A glutamate on a helix of the target, a BMC domain-containing protein from Chloroflexota, met the starting antibody Fv in two ways: through a salt bridge and through a hydrogen bond to the antibody's backbone.

The target sequence was: MKGEQIMARTVGIIESRSLVDLMEATDRASKSADVRFVRYERIGEGRVATVMEGDIANLQIALEAARNGHHENGISTRLLTNVDPGLLGVFGLPGGKPWRW

The starting Fv was: VH: QVKLQQSGAEFVKAGASVKLSCKTSGYNFRYRKMHWVKQSPGQGLEWIGEIYPDDDKTNYNQKFKGKATLTVDKSSSTAYMHLNSLTSEDSAVYYCTSGAGFPRSWGQGTTVTVSS VL: DIELTQSPLSLPVSLGDQASISCTSSQSLVDDNGFNLLHWYLQKPGQSPKLLIYTASYRHSGVPDRFSGSGSGTDFTLKISRVEAADLGIYFCSQSLDYPRTFGGGTKLEIK

Structure prediction before any mutation:
Amino acid sequence: MKGEQIMARTVGIIESRSLVDLMEATDRASKSADVRFVRYERIGEGRVATVMEGDIANLQIALEAARNGHHENGISTRLLTNVDPGLLGVFGLPGGKPWRW
Amino acid sequence: QVKLQQSGAEFVKAGASVKLSCKTSGYNFRYRKMHWVKQSPGQGLEWIGEIYPDDDKTNYNQKFKGKATLTVDKSSSTAYMHLNSLTSEDSAVYYCTSGAGFPRSWGQGTTVTVSS
Amino acid sequence: DIELTQSPLSLPVSLGDQASISCTSSQSLVDDNGFNLLHWYLQKPGQSPKLLIYTASYRHSGVPDRFSGSGSGTDFTLKISRVEAADLGIYFCSQSLDYPRTFGGGTKLEIK
Repeated sequence: MKGEQIMARTVGIIESRSLVDLMEATDRASKSADVRFVRYERIGEGRVATVMEGDIANLQIALEAARNGHHENGISTRLLTNVDPGLLGVFGLPGGKPWRW
Repeated sequence: QVKLQQSGAEFVKAGASVKLSCKTSGYNFRYRKMHWVKQSPGQGLEWIGEIYPDDDKTNYNQKFKGKATLTVDKSSSTAYMHLNSLTSEDSAVYYCTSGAGFPRSWGQGTTVTVSS
Repeated sequence: DIELTQSPLSLPVSLGDQASISCTSSQSLVDDNGFNLLHWYLQKPGQSPKLLIYTASYRHSGVPDRFSGSGSGTDFTLKISRVEAADLGIYFCSQSLDYPRTFGGGTKLEIK
């Protein structure tokens, strides 16, 4: 098994109605702090999201970079702490079961 | 490690201008905001403003609008603050700080002393 | 502007004592994610401020666990379980919920 250490249970989500805008925001976020890209996800209703993980300090920096100067372009973010183990598969993190929408 | 190295002390006459610098290393300068903070004699801290180096977008505390101008040089990973029309009230220690939403790492400070 | 009021202004202690510093905000500091955007800094004599606690209760890297932050909404507390000489200086709270960013007036931790 890869990932012999339990992954951080803090997850950042970047959401947009535009894949191009999401990719640009994700790039800024990844370059701003030490966070790990997990995956892109279609979340329904024409929205797409990036899932990232890392410690809370780095996710705060990354999610602000994702919104920075561009939040009027439909970029929204969420930061989730203490993610329920039953939800880890939804976010693609180790220790969870895969979940489909 | 994140390092912020500020320029040396400034001793200037009232009415002059000064440009303070803050050279950074240890992080991606382009994608973290740079803040500037004034510490007045007697210990008060005031947030002057911030700049996002990627697009040069600034936000200023209204108190310092017109007094301070924030710029960056991305090629040298250096932030600048220009203070114009100096008065004795501008005598203070000025810090650059790195942080996306709030100051995380601080420079050593630059003392500005304005004489009449 | 969000005002931050610290109490006490001066806190004399003996080494080894517990210390407690209060910061009260003029409005709630809870963001859309439920985080309290209140931060604590220590400025030792002759030094720049250094981050101790961010987001009310999270210790910055390298900060000893004898420092702890708590509180929510408008009322926040920094506690030091066993004061050491290296802890002396001025403590500031700061908020990042809204512009302009603001600081508390400071609390000086000093020897009795």

Numbering is sequential along each chain shown. Antibody residues are marked HC (heavy chain) or LC (light chain), and unmarked residues, such as that glutamate, Glu64, belong to the target. All structures and effects described here were predicted by computation, and none was measured. Each candidate was made from the parent, the best design up to that point, and compared with it.

Upon the mutation HC Arg104Phe, the complex was predicted to form far less readily. The arginine, in CDR-H3, had rested against Ile61, and with phenylalanine the Fv could not be placed reliably on the target. An aromatic ring might seem a natural partner for isoleucine, but arginine's flexibility or polar tip may have mattered more. The parent was kept.

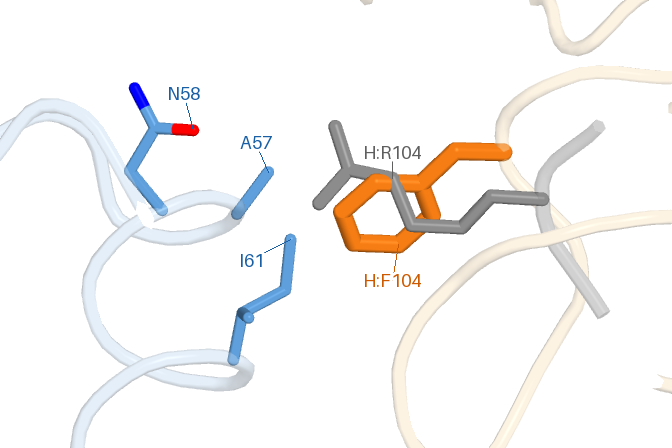
HC Arg104Phe is shown with the old side chain in gray, the new one in orange, and target residues Ala57, Asn58 and Ile61 in blue. Each close-up shows one of several predicted models, with close polar atoms joined by dashes; the text follows the consensus of the predictions, so the two can differ.

For HC Ala100Val, predicted binding went sharply downward. This CDR-H3 alanine had fitted against Ile61 and Glu64, whereas the candidate had no dependable binding pose and was dropped. Valine branches close to the backbone, and there was probably no room for it so near the helix.

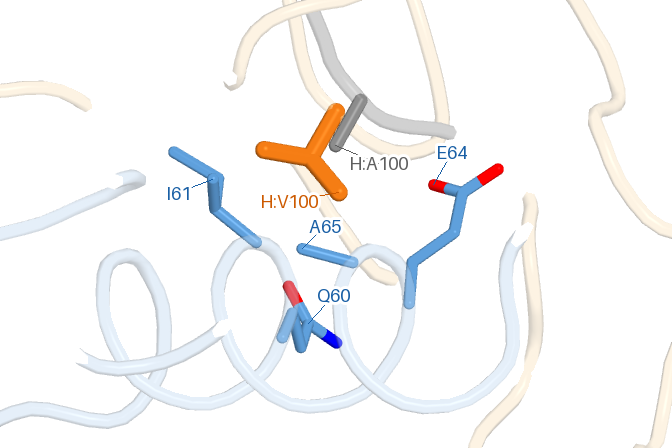
HC Ala100Val is laid onto the parent's pose beside Gln60, Ile61, Glu64 and Ala65.

The LC Tyr54His candidate was modelled to engage the target more strongly than the parent did. The framework tyrosine had lain against Ile56 and Ala57. Histidine gave up Ile56, kept Ala57 and formed a hydrogen bond with Gln60, suggesting that a smaller polar side chain suited this spot beside the target's amide. This candidate became the parent.

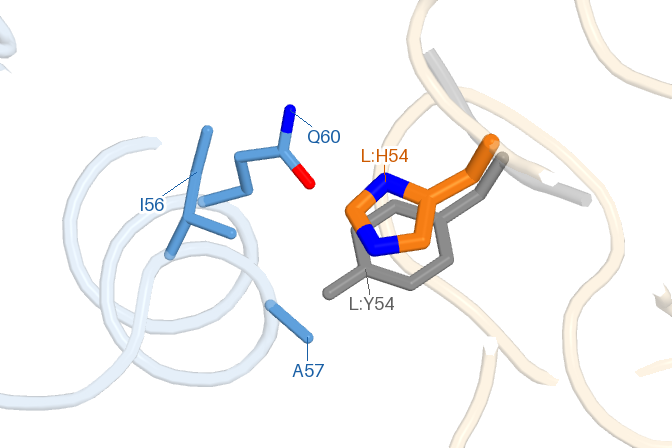
LC Tyr54His is shown with Ile56, Ala57 and Gln60.

When the binder carried HC Ala100Leu, its predicted affinity fell steeply. Alanine's fit against Ile61 and Glu64 again gave way to an uncertain pose, and the parent stayed. Leucine branches farther out than valine, so bulk itself was the likely problem in both cases.

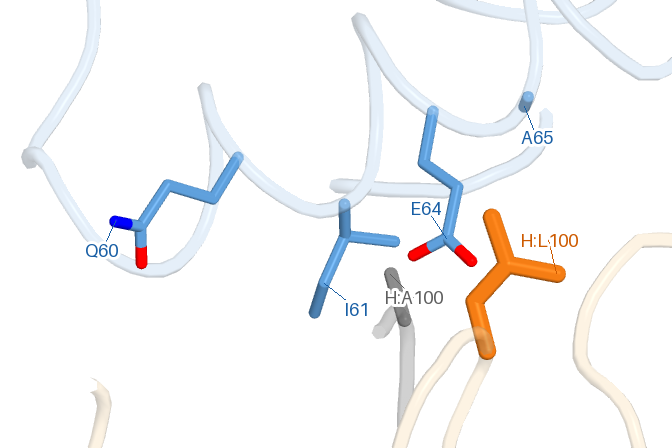
HC Ala100Leu appears beside Gln60, Ile61, Glu64 and Ala65.

With HC Arg104Gly, the modelled complex formed much less readily. In this parent, the arginine both touched Ile61 and hydrogen-bonded to Gln60. Glycine has no side chain for either role, and the candidate, lacking a reliable pose, was discarded. Since neither a ring nor a bare backbone replaced arginine, the position seemed to need its long, polar reach.

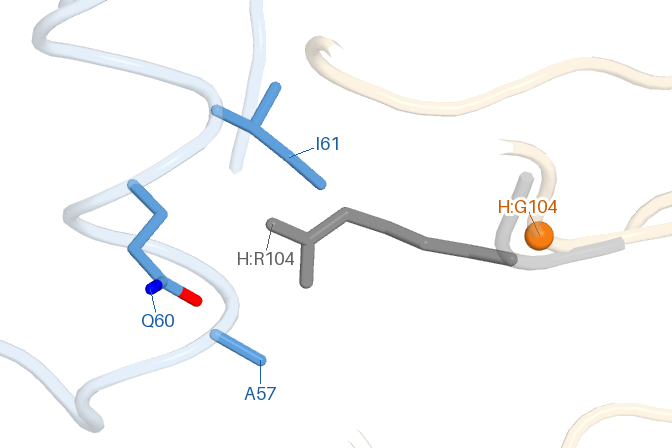
HC Arg104Gly is drawn with Ala57, Gln60 and Ile61.

HC Gly101His sent predicted binding far downward. The backbone of this CDR-H3 glycine had supplied the hydrogen bond to Glu64, and with histidine no convincing arrangement emerged. Glycine permits close approaches and unusual backbone angles, either of which a ring could have spoiled. The parent was retained.

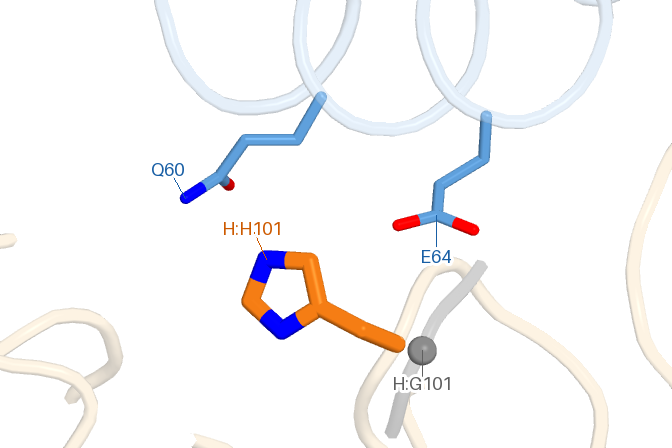
HC Gly101His is shown next to Gln60 and Glu64.

The LC Phe35Leu candidate was predicted to bind more strongly than the parent, and replaced it. In CDR-L1, phenylalanine had touched Ile56, Leu79 and Thr81, while leucine kept only the first two. A smaller aliphatic side chain may have fitted those two hydrophobic residues better, though the contacts alone did not explain the gain.

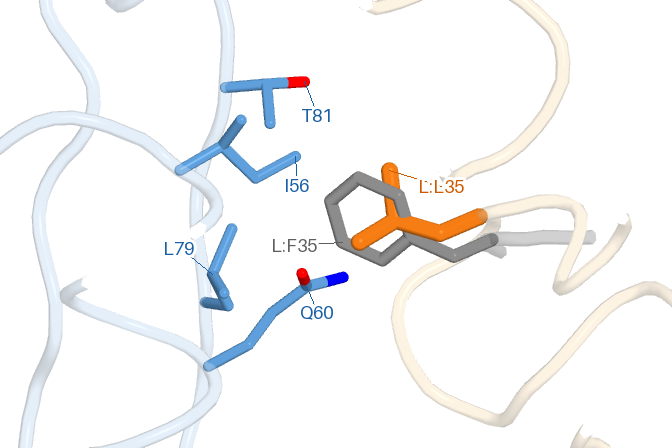
LC Phe35Leu appears with Ile56, Gln60, Leu79 and Thr81.

Once the binder carried HC Tyr52Phe, its computed affinity rose. The CDR-H2 tyrosine had leaned on Asn68, and phenylalanine reached Ala65 as well. Removing the hydroxyl probably let the ring settle against that small nonpolar side chain. Elsewhere, HC Asn28 lost its hydrogen bond to the Lys31 backbone, but the mutation was carried forward.

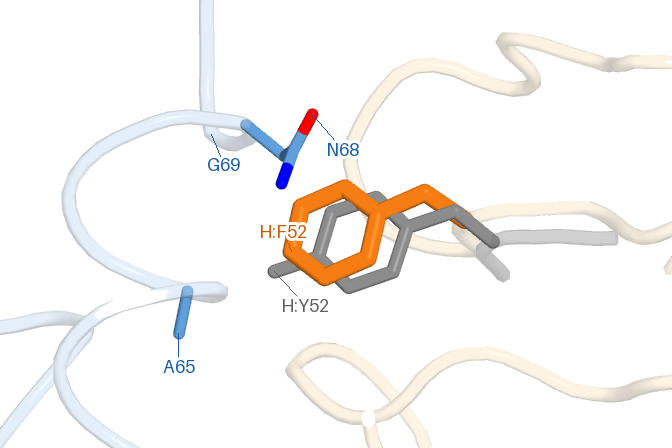
HC Tyr52Phe is drawn beside Ala65, Asn68 and Gly69.

After LC Tyr58Met, the complex was expected to form less readily. Both side chains at this CDR-L2 position touched Ile56, and HC Asn28 even regained its bond to the Lys31 backbone, so the contacts offered no clear cause. A rigid ring may have covered the isoleucine better than a flexible chain. The parent stood.

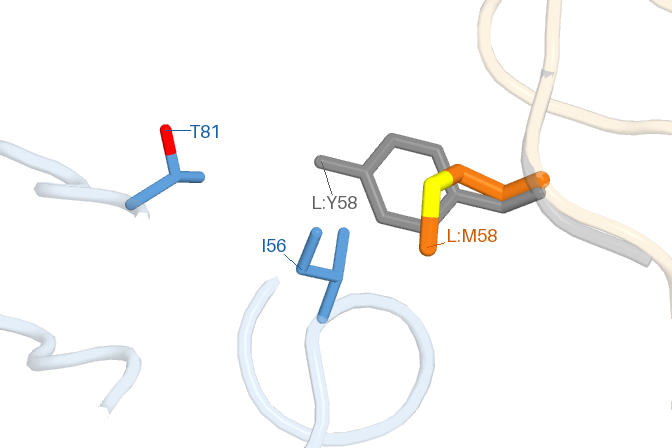
LC Tyr58Met is shown with Ile56 and Thr81.

For LC His54Asn, predicted binding moved in neither direction to any clear extent. By now the histidine touched only Ala57, and asparagine traded that contact for a hydrogen bond to Gln60. Nearby, Ile56 gained contact with LC Thr55 and lost it with LC Leu35. Either compact polar residue seemed acceptable, and histidine was kept.

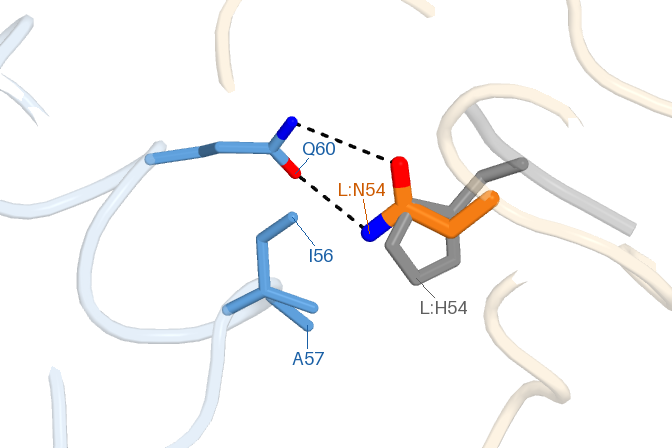
LC His54Asn appears beside Ile56, Ala57 and Gln60.

The HC Tyr31Arg candidate was modelled to engage the target far less strongly than the parent did, and was set aside. The CDR-H1 tyrosine had spanned Arg28, Lys31 and Ser32. Arginine lost Lys31, and HC Phe52 also came away from Ala65. A positive charge beside two basic target residues was probably repelled where a neutral ring had lain comfortably.

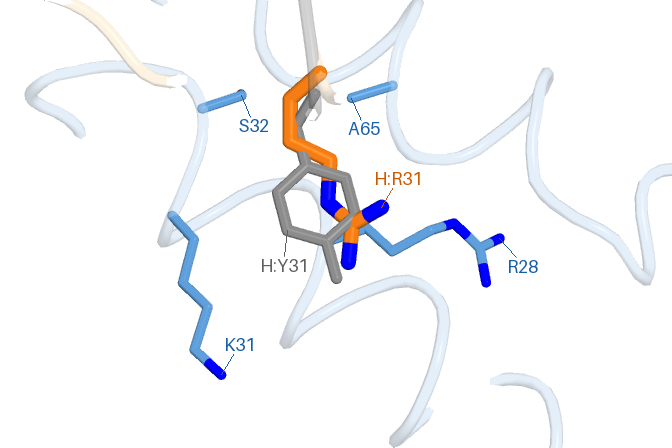
HC Tyr31Arg is drawn with Arg28, Lys31, Ser32 and Ala65.

With LC Tyr58Gln in the binder, predicted affinity fell. Glutamine still met Ile56, as tyrosine had, but LC Leu35 lost its own contact with that residue. A polar and a nonpolar flexible chain had now both fallen short, which pointed to the value of the ring. Tyrosine stayed.

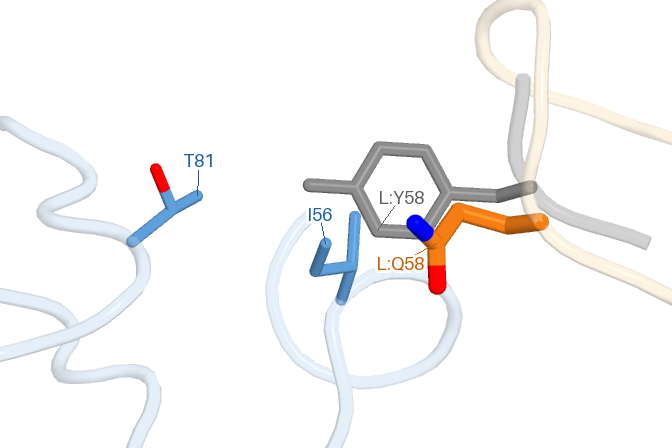
LC Tyr58Gln is shown next to Ile56 and Thr81.

Upon HC Asp55Gly, the complex was predicted to form about as readily as before. This CDR-H2 aspartate had only grazed Gly69 and His70 in a target loop, and glycine just brushed His70. There was apparently little to lose, and the parent was unchanged.

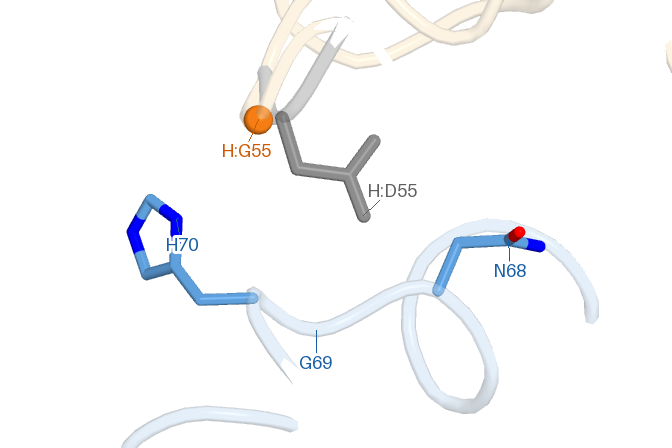
HC Asp55Gly appears with Asn68, Gly69 and His70.

HC Asp54Glu moved predicted binding upward. The aspartate, also in CDR-H2, had scarcely reached Arg28 and Gly69. Glutamate lay against His70 and hydrogen-bonded to its backbone, while neighbouring HC Asp55 gained a bond to the Gly69 backbone. The extra methylene probably brought the carboxylate within range of the loop. This candidate became the parent.

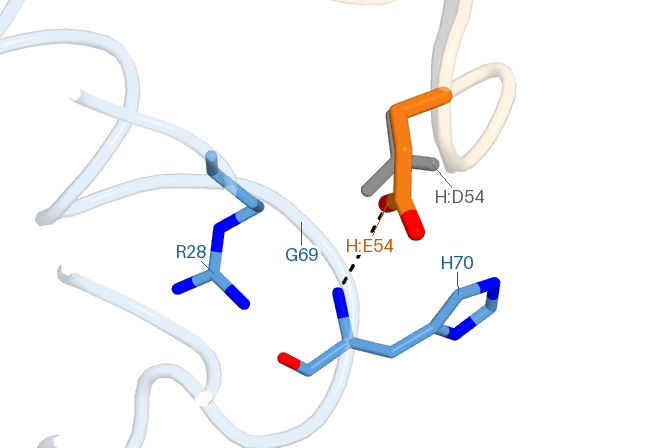
HC Asp54Glu is drawn beside Arg28, Gly69 and His70.

The HC Phe52Tyr candidate, which restored the original residue, was computed to bind less strongly than the parent. Phenylalanine had covered Ala65, Asn68 and Gly69, but tyrosine met only Asn68, and HC Asp55 lost both its hydrogen bond and its packing at Gly69. The hydroxyl again seemed to hinder a close fit, so phenylalanine remained.

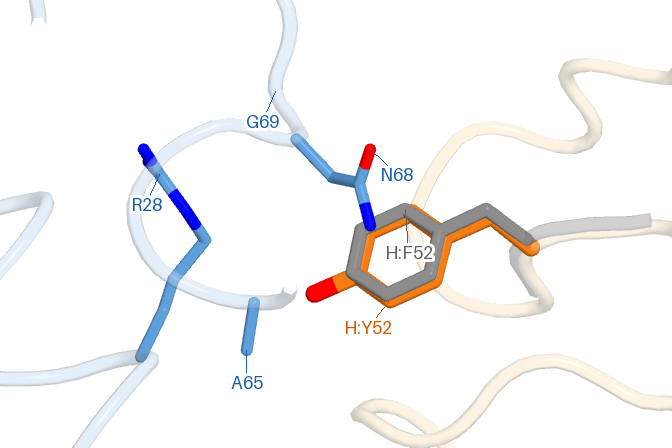
HC Phe52Tyr is shown with Arg28, Ala65, Asn68 and Gly69.

The best design overall combined LC Tyr54His, LC Phe35Leu, HC Tyr52Phe and HC Asp54Glu. It was predicted to bind far better than the starting Fv, with a confidently modelled interface.

Its sequence was: VH: QVKLQQSGAEFVKAGASVKLSCKTSGYNFRYRKMHWVKQSPGQGLEWIGEIFPEDDKTNYNQKFKGKATLTVDKSSSTAYMHLNSLTSEDSAVYYCTSGAGFPRSWGQGTTVTVSS VL: DIELTQSPLSLPVSLGDQASISCTSSQSLVDDNGLNLLHWYLQKPGQSPKLLIHTASYRHSGVPDRFSGSGSGTDFTLKISRVEAADLGIYFCSQSLDYPRTFGGGTKLEIK

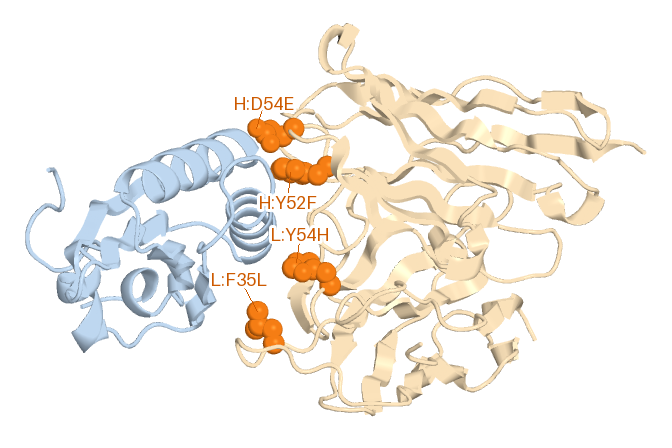
The whole final complex is shown with the target in pale blue, the binder in pale orange, and the side chains that differ from the start as orange spheres.

Against this target, the predictions favored small residues at HC Ala100 and HC Gly101, facing the helix around Glu64, with the long, polar HC Arg104 beside Ile61. They preferred tyrosine at HC 31 across Arg28, Lys31 and Ser32, and tyrosine at LC 58 with leucine at LC 35 around Ile56. LC 54 did best with a compact polar side chain near Ala57 and Gln60. Along the stretch from Ala65 to His70, they favored phenylalanine at HC 52 and the longer acid, glutamate, at HC 54. The changes to avoid were added bulk at HC 100 or HC 101, loss of HC Arg104, a positive charge at HC 31, a flexible chain at LC 58 and a ring hydroxyl at HC 52.